Q: The target is the ribonuclease P protein component from Microbacteriaceae: MLDRAHRLALPTDFRRIIRRGTKQTSSLVVAYAAPSDRGLSRFGMVTSKAVGNAPTRNRVRRQLRAIAWEVKDNYSADFVIRALPAAAQSSWEELHTDVLRAIRTLGEQLQ

The starting binder is a nanobody: QVQLQESGGGLVQAGGSLRLSCAASGSIASINATGWYRQAPGKEREFVAAINKKGSISYADSVKGRFTISRDNAKNTVYLQMNSLKPEDTAVYYCAVLLFSRSVKRYWGQGTQVTVSS

Structure prediction before any mutation:
């Protein structure tokens, strides 16, 4: 769904965005964003063991990637989305709305 | 407000084809993505295909190569061409649009029944 060009891979990119980026916190996620020099947005998803076991973490990560796909072309910023434990218990609609609102807020702040 | 009108569902034999249409009207300038979802009895609603405002397209693995999503901007209509239909494609198909601007909101159509007989 979300292709490789729109994915963060390097630990140094995750650290930079979390440390130097702007932040939005909800009950379901913590989202971070920093300007991108690549002309397109990239997304990194963080699911710790607090979110659940491996199948649960993989499901939440897939949900976050599907959400990011819908707005991958709206900004030119790097995003990190960290799932909180409540994300694993949320409905698709709750997670979808919450994450998209965080992405919009962060993306508009950088424009 | 956005209104969605789905059409094109029906009964078809396995191996046949159907074309679904989703026409959008109202405050459509903010549509960021349009997608098709389906729900079979006793199952959760699942993603089928989507097209975003820049023309990027995504398909569920189960429909790749058989289904094609397309958009006619002049008619504000998104289509789902469904070929090589299988009984497991039987479901209610829903169109949904994402508005992504000053507000974030998803609008759903009423759904159209697709039934594939063996």
């Amino acid at each position: 769904m979300l292709d490789r060009a729109h994915r963060l891979a390097l630990p140094t990119d995750f650290r930079r965005i979390i440390r130097r980026g702007t932040k939005q916190t909800s009950s379901l996620v913590v989202a971070y964003a920093a300007p991108s020099d690549r002309g397109l947005s990239r997304f990194g998803m963080v699911t710790s063991k607090a979110v659940g076991n491996a199948p649960t973490r993989n499901r939440v990560r897939r949900q976050l990637r599907a959400i990011a796909w819908e707005v991958k072309d709206n900004y030119s910023a790097d995003f990190v989305i960290r799932a909180l434990p409540a994300a694993a218990q949320s409905s698709w609609e709750e997670l979808h709305t919450d994450v998209l609102r965080a992405i919009r807020t962060l993306g508009e702040q950088l424009q | 407000q956005v209104q969605l009108q789905e059409s094109g569902g029906g009964l078809v034999q396995a191996g046949g084809s159907l074309r679904l249409s989703c026409a959008a009207s109202g405050s459509i300038a903010s549509i960021n993505a349009t997608g098709w979802y389906r729900q079979a009895p006793g199952k959760e609603r699942e993603f089928v295909a989507a097209i975003n405002k820049k023309g990027s397209i995504s398909y569920a693995d189960s429909v790749k190569g058989r289904f094609t999503i397309s958009r006619d901007n002049a008619k504000n209509t998104v289509y789902l061409q469904m070929n090589s239909l299988k009984p497991e494609d039987t479901a209610v198909y829903y169109c949904a649009v994402l508005l992504f601007s000053r507000s974030v909101k998803r609008y759903w159509g009423q759904g159209t029944q697709v039934t594939v007989s063996s």

How does it sit on the target?

A: All structures and binding changes here are predicted, not measured. Numbering is sequential along each chain. The nanobody's CDR2 lies against target Trp69, Lys72 and Asp73, while CDR1 hydrogen-bonds to target Asn74 and the Glu70 backbone. In CDR3, Leu98, Phe100 and Val104 gather around Leu100 on a target helix.

Q: What is the verdict on R106K: tighter, looser or the same?

A: The same, by prediction. Lysine in this CDR3 position keeps the salt bridge to target Glu70 but drops arginine's hydrogen bond to target His96, which therefore seems dispensable. The starting design remains the running best.

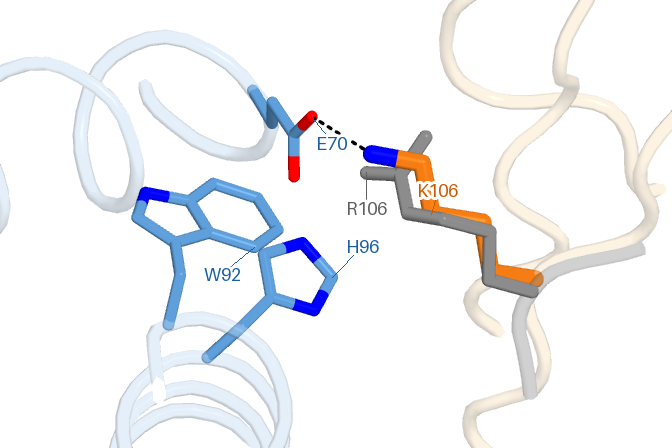
R106K beside target Glu70, Trp92 and His96, with the old side chain gray, the new one orange and target residues blue. Only one of the repeated predictions is pictured each time, with dashes for its possible hydrogen bonds; the text goes by what most predictions agree on, which may be fewer bonds.

Q: How does A33T+R106I affect affinity?

A: Predicted affinity increases. In CDR1, Ala33 only grazes target Glu70, whereas threonine packs against it and hydrogen-bonds to its backbone. Binder Ile106 gives up arginine's salt bridge and hydrogen bond to rest against target His96. The new contacts apparently outweigh the lost ones, though neither mutation can be credited alone. Both carry forward.

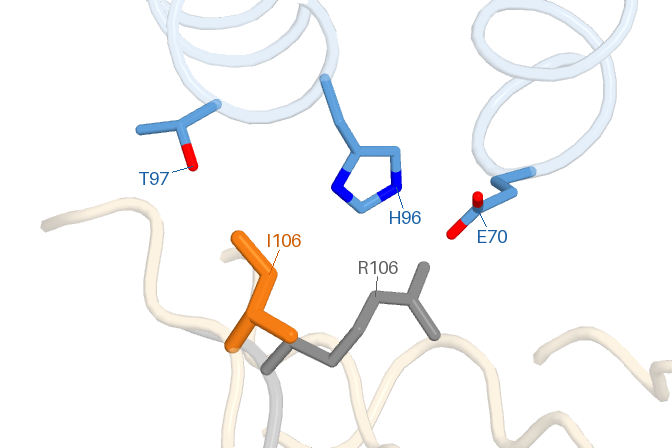
R106I with target Glu70, His96 and Thr97.

Q: Is the R102K mutant a stronger binder, a weaker one or unchanged?

A: No change is predicted. This CDR3 residue hydrogen-bonds to target Arg104 through its backbone, which lysine offers just as arginine does, and the charge is conserved. The mutation is not kept.

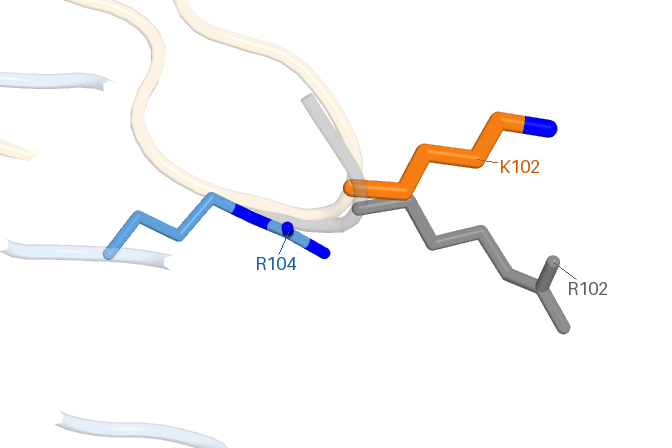
R102K with target Arg104.

Q: Does the nanobody bind better with S56Y+S101G?

A: No, it is predicted to bind far worse. In CDR2, Ser56's hydrogen bond to target Lys72 gives way to a tyrosine lying against target Asp73. In CDR3, Gly101 keeps the backbone bond to target Arg104, and framework Trp108 gains contact with target Trp92. A bulky ring displacing a small hydrogen-bonding group is a plausible cause, but this mutant does not separate the two mutations. The running best stands.

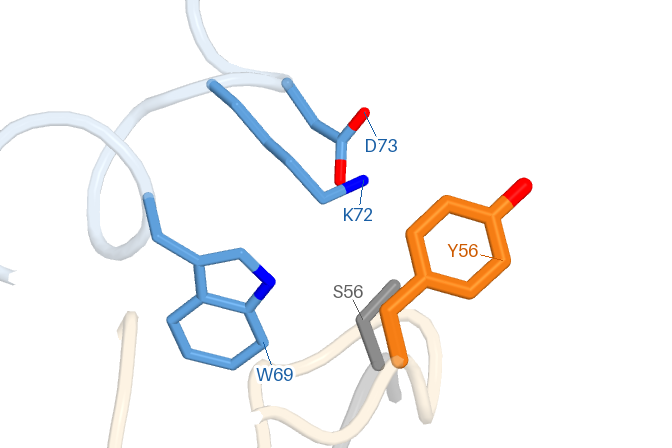
S56Y with target Trp69, Lys72 and Asp73.

Q: Is binding tighter, looser or the same with S103T?

A: Tighter, in the prediction. Ser103 in CDR3 only brushes target Arg104, and threonine has no lasting target contact, so the contacts do not explain the gain. S103T joins A33T+R106I in the running best.

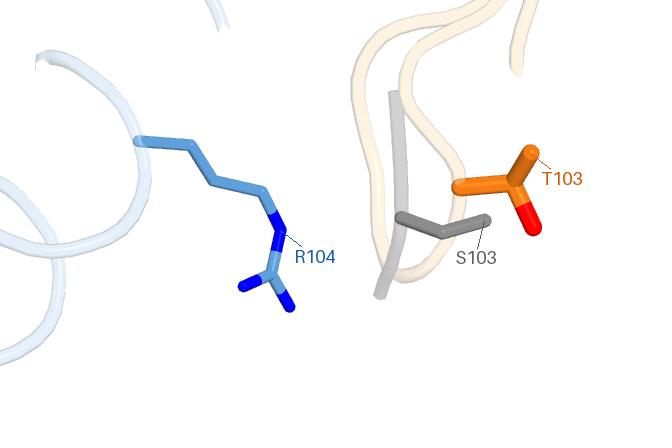
S103T with target Arg104.

Q: What does S58A+S101T do to affinity?

A: It has no discernible effect on computed affinity. Ala58 in CDR2 leans on target Trp69 as serine does and also reaches target Met1, while binder Thr101 retains the backbone bond to target Arg104. Neither serine seems essential, and the pair is set aside.

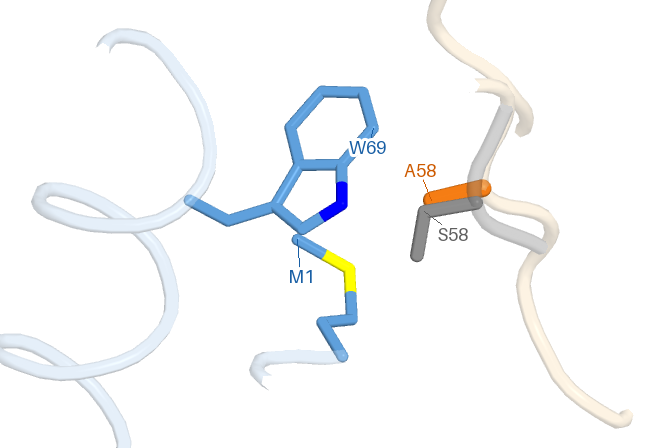
S58A with target Met1 and Trp69.

Q: Where does L98F belong: stronger, weaker or no change?

A: It is predicted to be a much weaker binder. Leu98 in CDR3 fits against target Glu70 and Leu100, but phenylalanine ends up on target Gly39 and Leu40, outside the original site. This suggests that the larger, rigid ring cannot fit where leucine sits. Leucine stays.

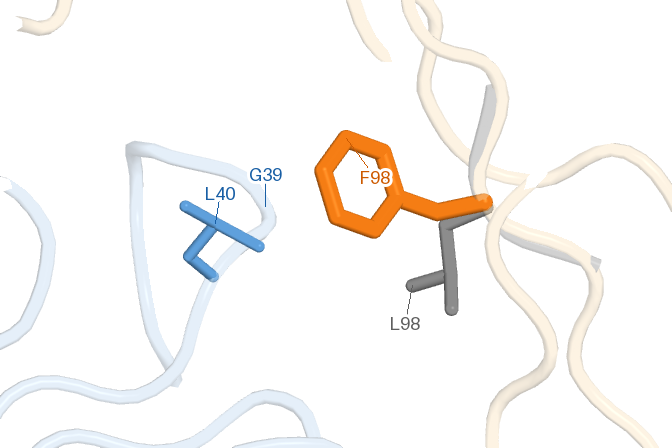
L98F with target Gly39 and Leu40, the old binder overlaid on the new pose.

Q: Does S56D+I57M improve binding?

A: No, predicted binding is about the same. In the running best, Ser56 hydrogen-bonds to both target Lys72 and Asp73. Aspartate packs against target Trp69 and Lys72 and forms a salt bridge with the lysine, but puts negative charge near Asp73. Binder residue 57 hardly meets Trp69 either way. In the framework, Tyr37 gains contacts with target Glu70 and Trp92, and Arg45 with target Glu93. Gains and repulsion may cancel, and neither mutation is kept.

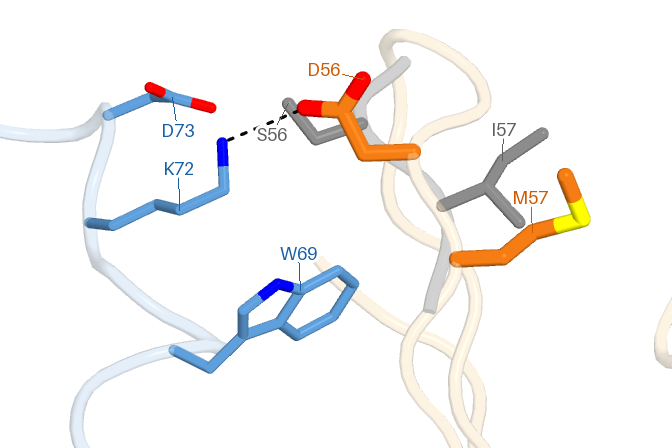
S56D+I57M with target Trp69, Lys72 and Asp73.

Q: What is the verdict on T33S+S58P?

A: Much looser binding is predicted. Binder Ser33 still hydrogen-bonds to target Glu70 but lacks threonine's packing and its bond to that residue's backbone. Binder Pro58 keeps contact with target Trp69 and adds Met1, yet nearby Ser56 loses its bond to target Asp73. Proline may strain CDR2, though either mutation could be responsible. New framework contacts from Tyr37 and Arg45 do not compensate, and the running best holds.

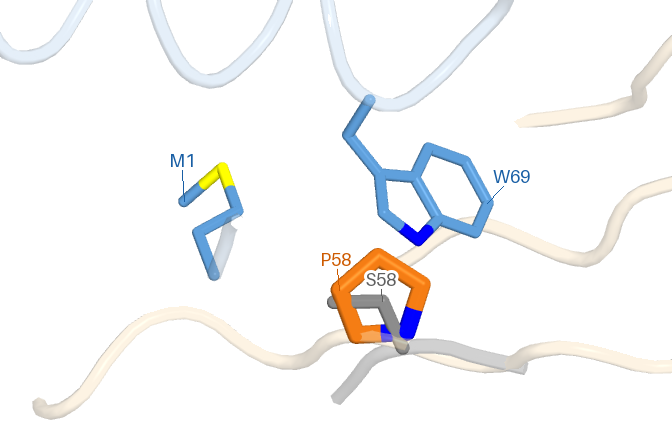
S58P with target Met1 and Trp69.

Q: How does affinity respond to S101G+R102K?

A: Modelled affinity increases. Binder Gly101 keeps serine's backbone bond to target Arg104, and binder residue 102 now only skims that arginine, with or without the mutation, so the contacts offer no explanation. Glycine may let the loop settle more easily. R102K alone is neutral on an earlier design, but S101G never appears alone, so the credit goes to the pair. Both enter the running best.

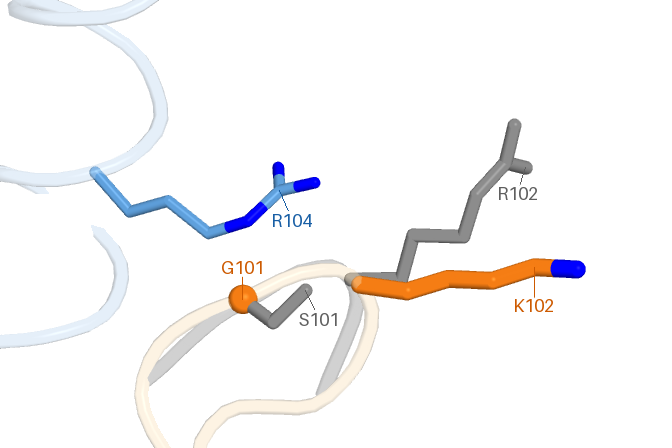
S101G+R102K with target Arg104.

Q: Does S56D alone make a stronger binder, a weaker one or no difference?

A: A weaker binder, as computed. Serine's hydrogen bonds to target Lys72 and Asp73 become a salt bridge to the first and a like-charge encounter with the second. Binder Lys54 also comes near the similarly positive Lys72. Framework Tyr37 and Arg45 gain contacts, but binder Ile106 leaves target Trp92 and binder Trp108 loses a hydrogen bond to target Glu93. A neutral hydroxyl seems to suit these adjacent opposite charges, while aspartate at best breaks even, as it does alongside I57M. Serine stays.

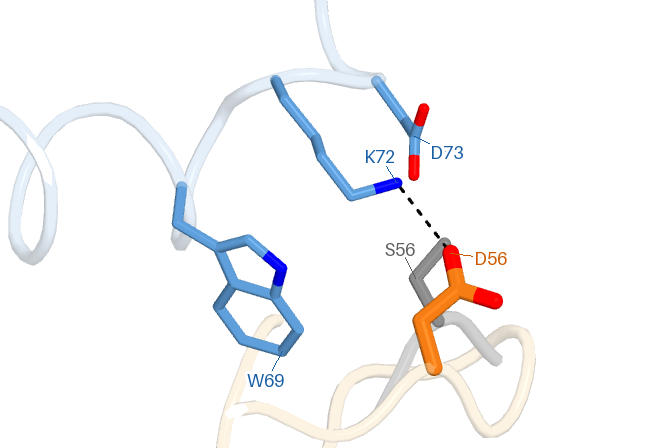
S56D with target Trp69, Lys72 and Asp73.

Q: Is binding better with K53R+S56D?

A: No, the prediction is worse. Lys53 in CDR2 has a glancing contact with target Asn74, and arginine makes no steady one. Binder Asp56 again pairs with target Lys72 while sitting close to Asp73, and the same Ile106 and Trp108 contacts disappear. Despite a salt bridge from binder Lys54 to target Asp73, the result resembles S56D alone, so K53R appears to offer no rescue. Neither is kept.

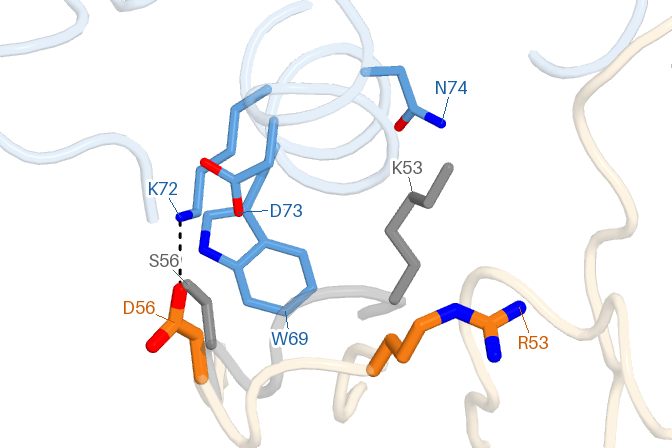
K53R+S56D with target Trp69, Lys72, Asp73 and Asn74.

Q: Tighter, looser or the same for L98Y+V104Y?

A: Far looser, by prediction. Binder Tyr98 keeps target Glu70 but exchanges Leu100 for Trp92 and His96. Binder Tyr104 retains valine's packing with target Leu100, Arg101 and Arg104, adding Thr97 and a backbone hydrogen bond to His96. However, binder Thr33 loses its bond to the target Glu70 backbone, binder Phe100 its contact with target Asn74, and binder Trp108 its bond to target Glu93. The rings seem to gain local contacts at the expense of the wider fit, and the mutant is dropped.

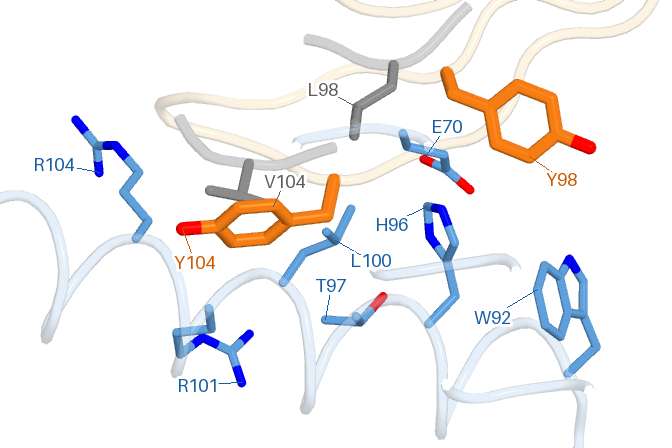
L98Y+V104Y with target Glu70, Trp92, His96, Thr97, Leu100, Arg101 and Arg104.

Q: What is the effect of L98Y by itself on affinity?

A: Predicted affinity falls sharply. Tyrosine touches target Glu70 and His96 but again misses Leu100. The pose shifts, breaking binder Thr33's bond to the Glu70 backbone and parting binder Ile106 from target Trp92. L98Y thus suffices for a large loss, leaving the effect of V104Y uncertain. Together with L98F, this suggests too little room for an aromatic ring. The running best is unchanged.

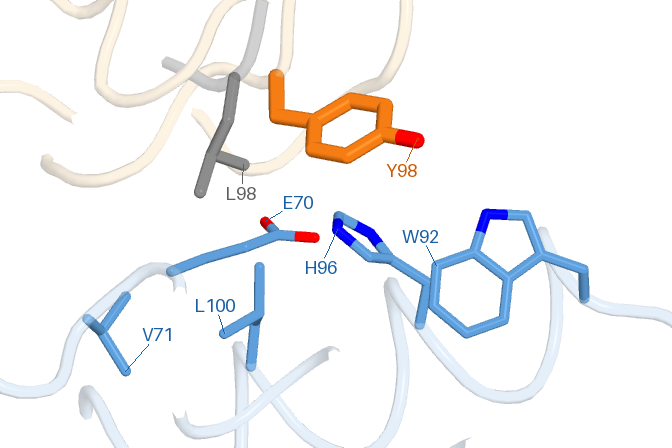
L98Y with target Glu70, Val71, Trp92, His96 and Leu100.

Q: Does S56D+S58P count as stronger, weaker or unchanged?

A: Much weaker, in the model. Binder Asp56 again trades serine's hydrogen bonds for attraction to target Lys72 and repulsion from Asp73, while binder Pro58 touches target Met1 as well as Trp69. Binder Lys54 gains a salt bridge to Asp73, but the Ile106 and Trp108 contacts lost with S56D go here too. The drop exceeds that of S56D alone, implicating proline, perhaps through its constrained backbone, since alanine reaches the same target residues without evident cost. Neither mutation carries forward.

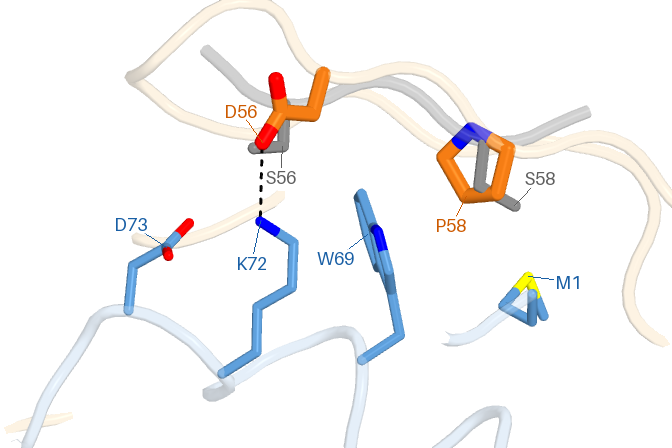
S56D+S58P with target Met1, Trp69, Lys72 and Asp73.

Q: Does the nanobody bind better with A29S?

A: No, binding is expected to stay about the same. Neither alanine nor serine at this CDR1 position holds a contact with the target, so the added hydroxyl presumably has no partner there. Alanine remains.

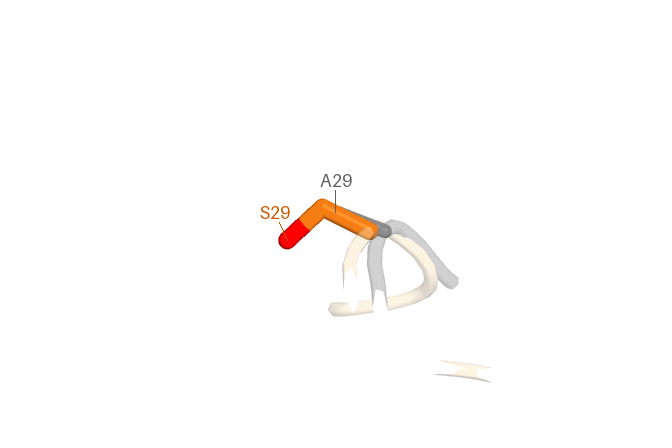
A29S, with no target residue near enough to be drawn.

Q: Which design is best overall?

A: The A33T+S101G+R102K+S103T+R106I mutant, which is predicted to bind far better than the start and has a confidently modelled interface: QVQLQESGGGLVQAGGSLRLSCAASGSIASINTTGWYRQAPGKEREFVAAINKKGSISYADSVKGRFTISRDNAKNTVYLQMNSLKPEDTAVYYCAVLLFGKTVKIYWGQGTQVTVSS

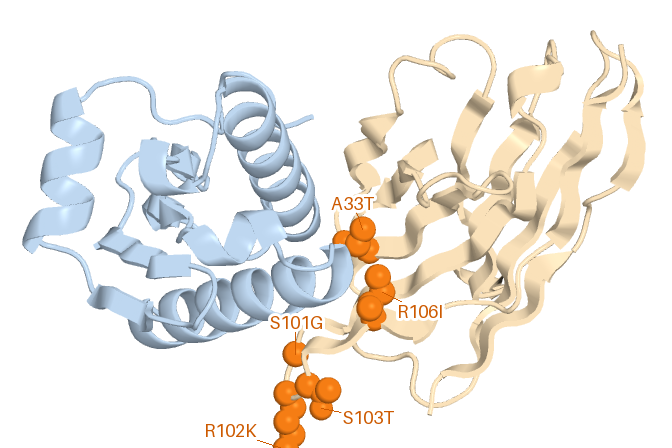
The final complex, with the target pale blue, the binder pale orange and side chains that differ from the start as orange spheres.

Q: What does this target want from a binder?

A: The predictions favor a hydrophobic cluster of binder Leu98, Phe100 and Val104 around target Leu100, with binder Ile106 against target Trp92 and His96. A salt bridge from position 106 appears unnecessary. In CDR1, they favor compact polar residues, Asn32 and Thr33, bonding to the target Glu70 backbone. Framework Tyr37, Arg45 and Trp108 cover target Trp92 and Glu93.

In CDR2, they favor small side chains, with Ala50, Asn52 and Ser58 over target Trp69 and a neutral Ser56 bridging target Lys72 and Asp73. Near target Arg104, they prefer binder Gly101, Lys102 and Thr103, although the only steady contact from that stretch is a backbone bond.

They argue most clearly against aromatic rings at binder position 98, and also against proline at 58, aspartate at 56 and, less certainly, tyrosine at 56. Extra contacts do not improve predicted binding when they unsettle the existing fit.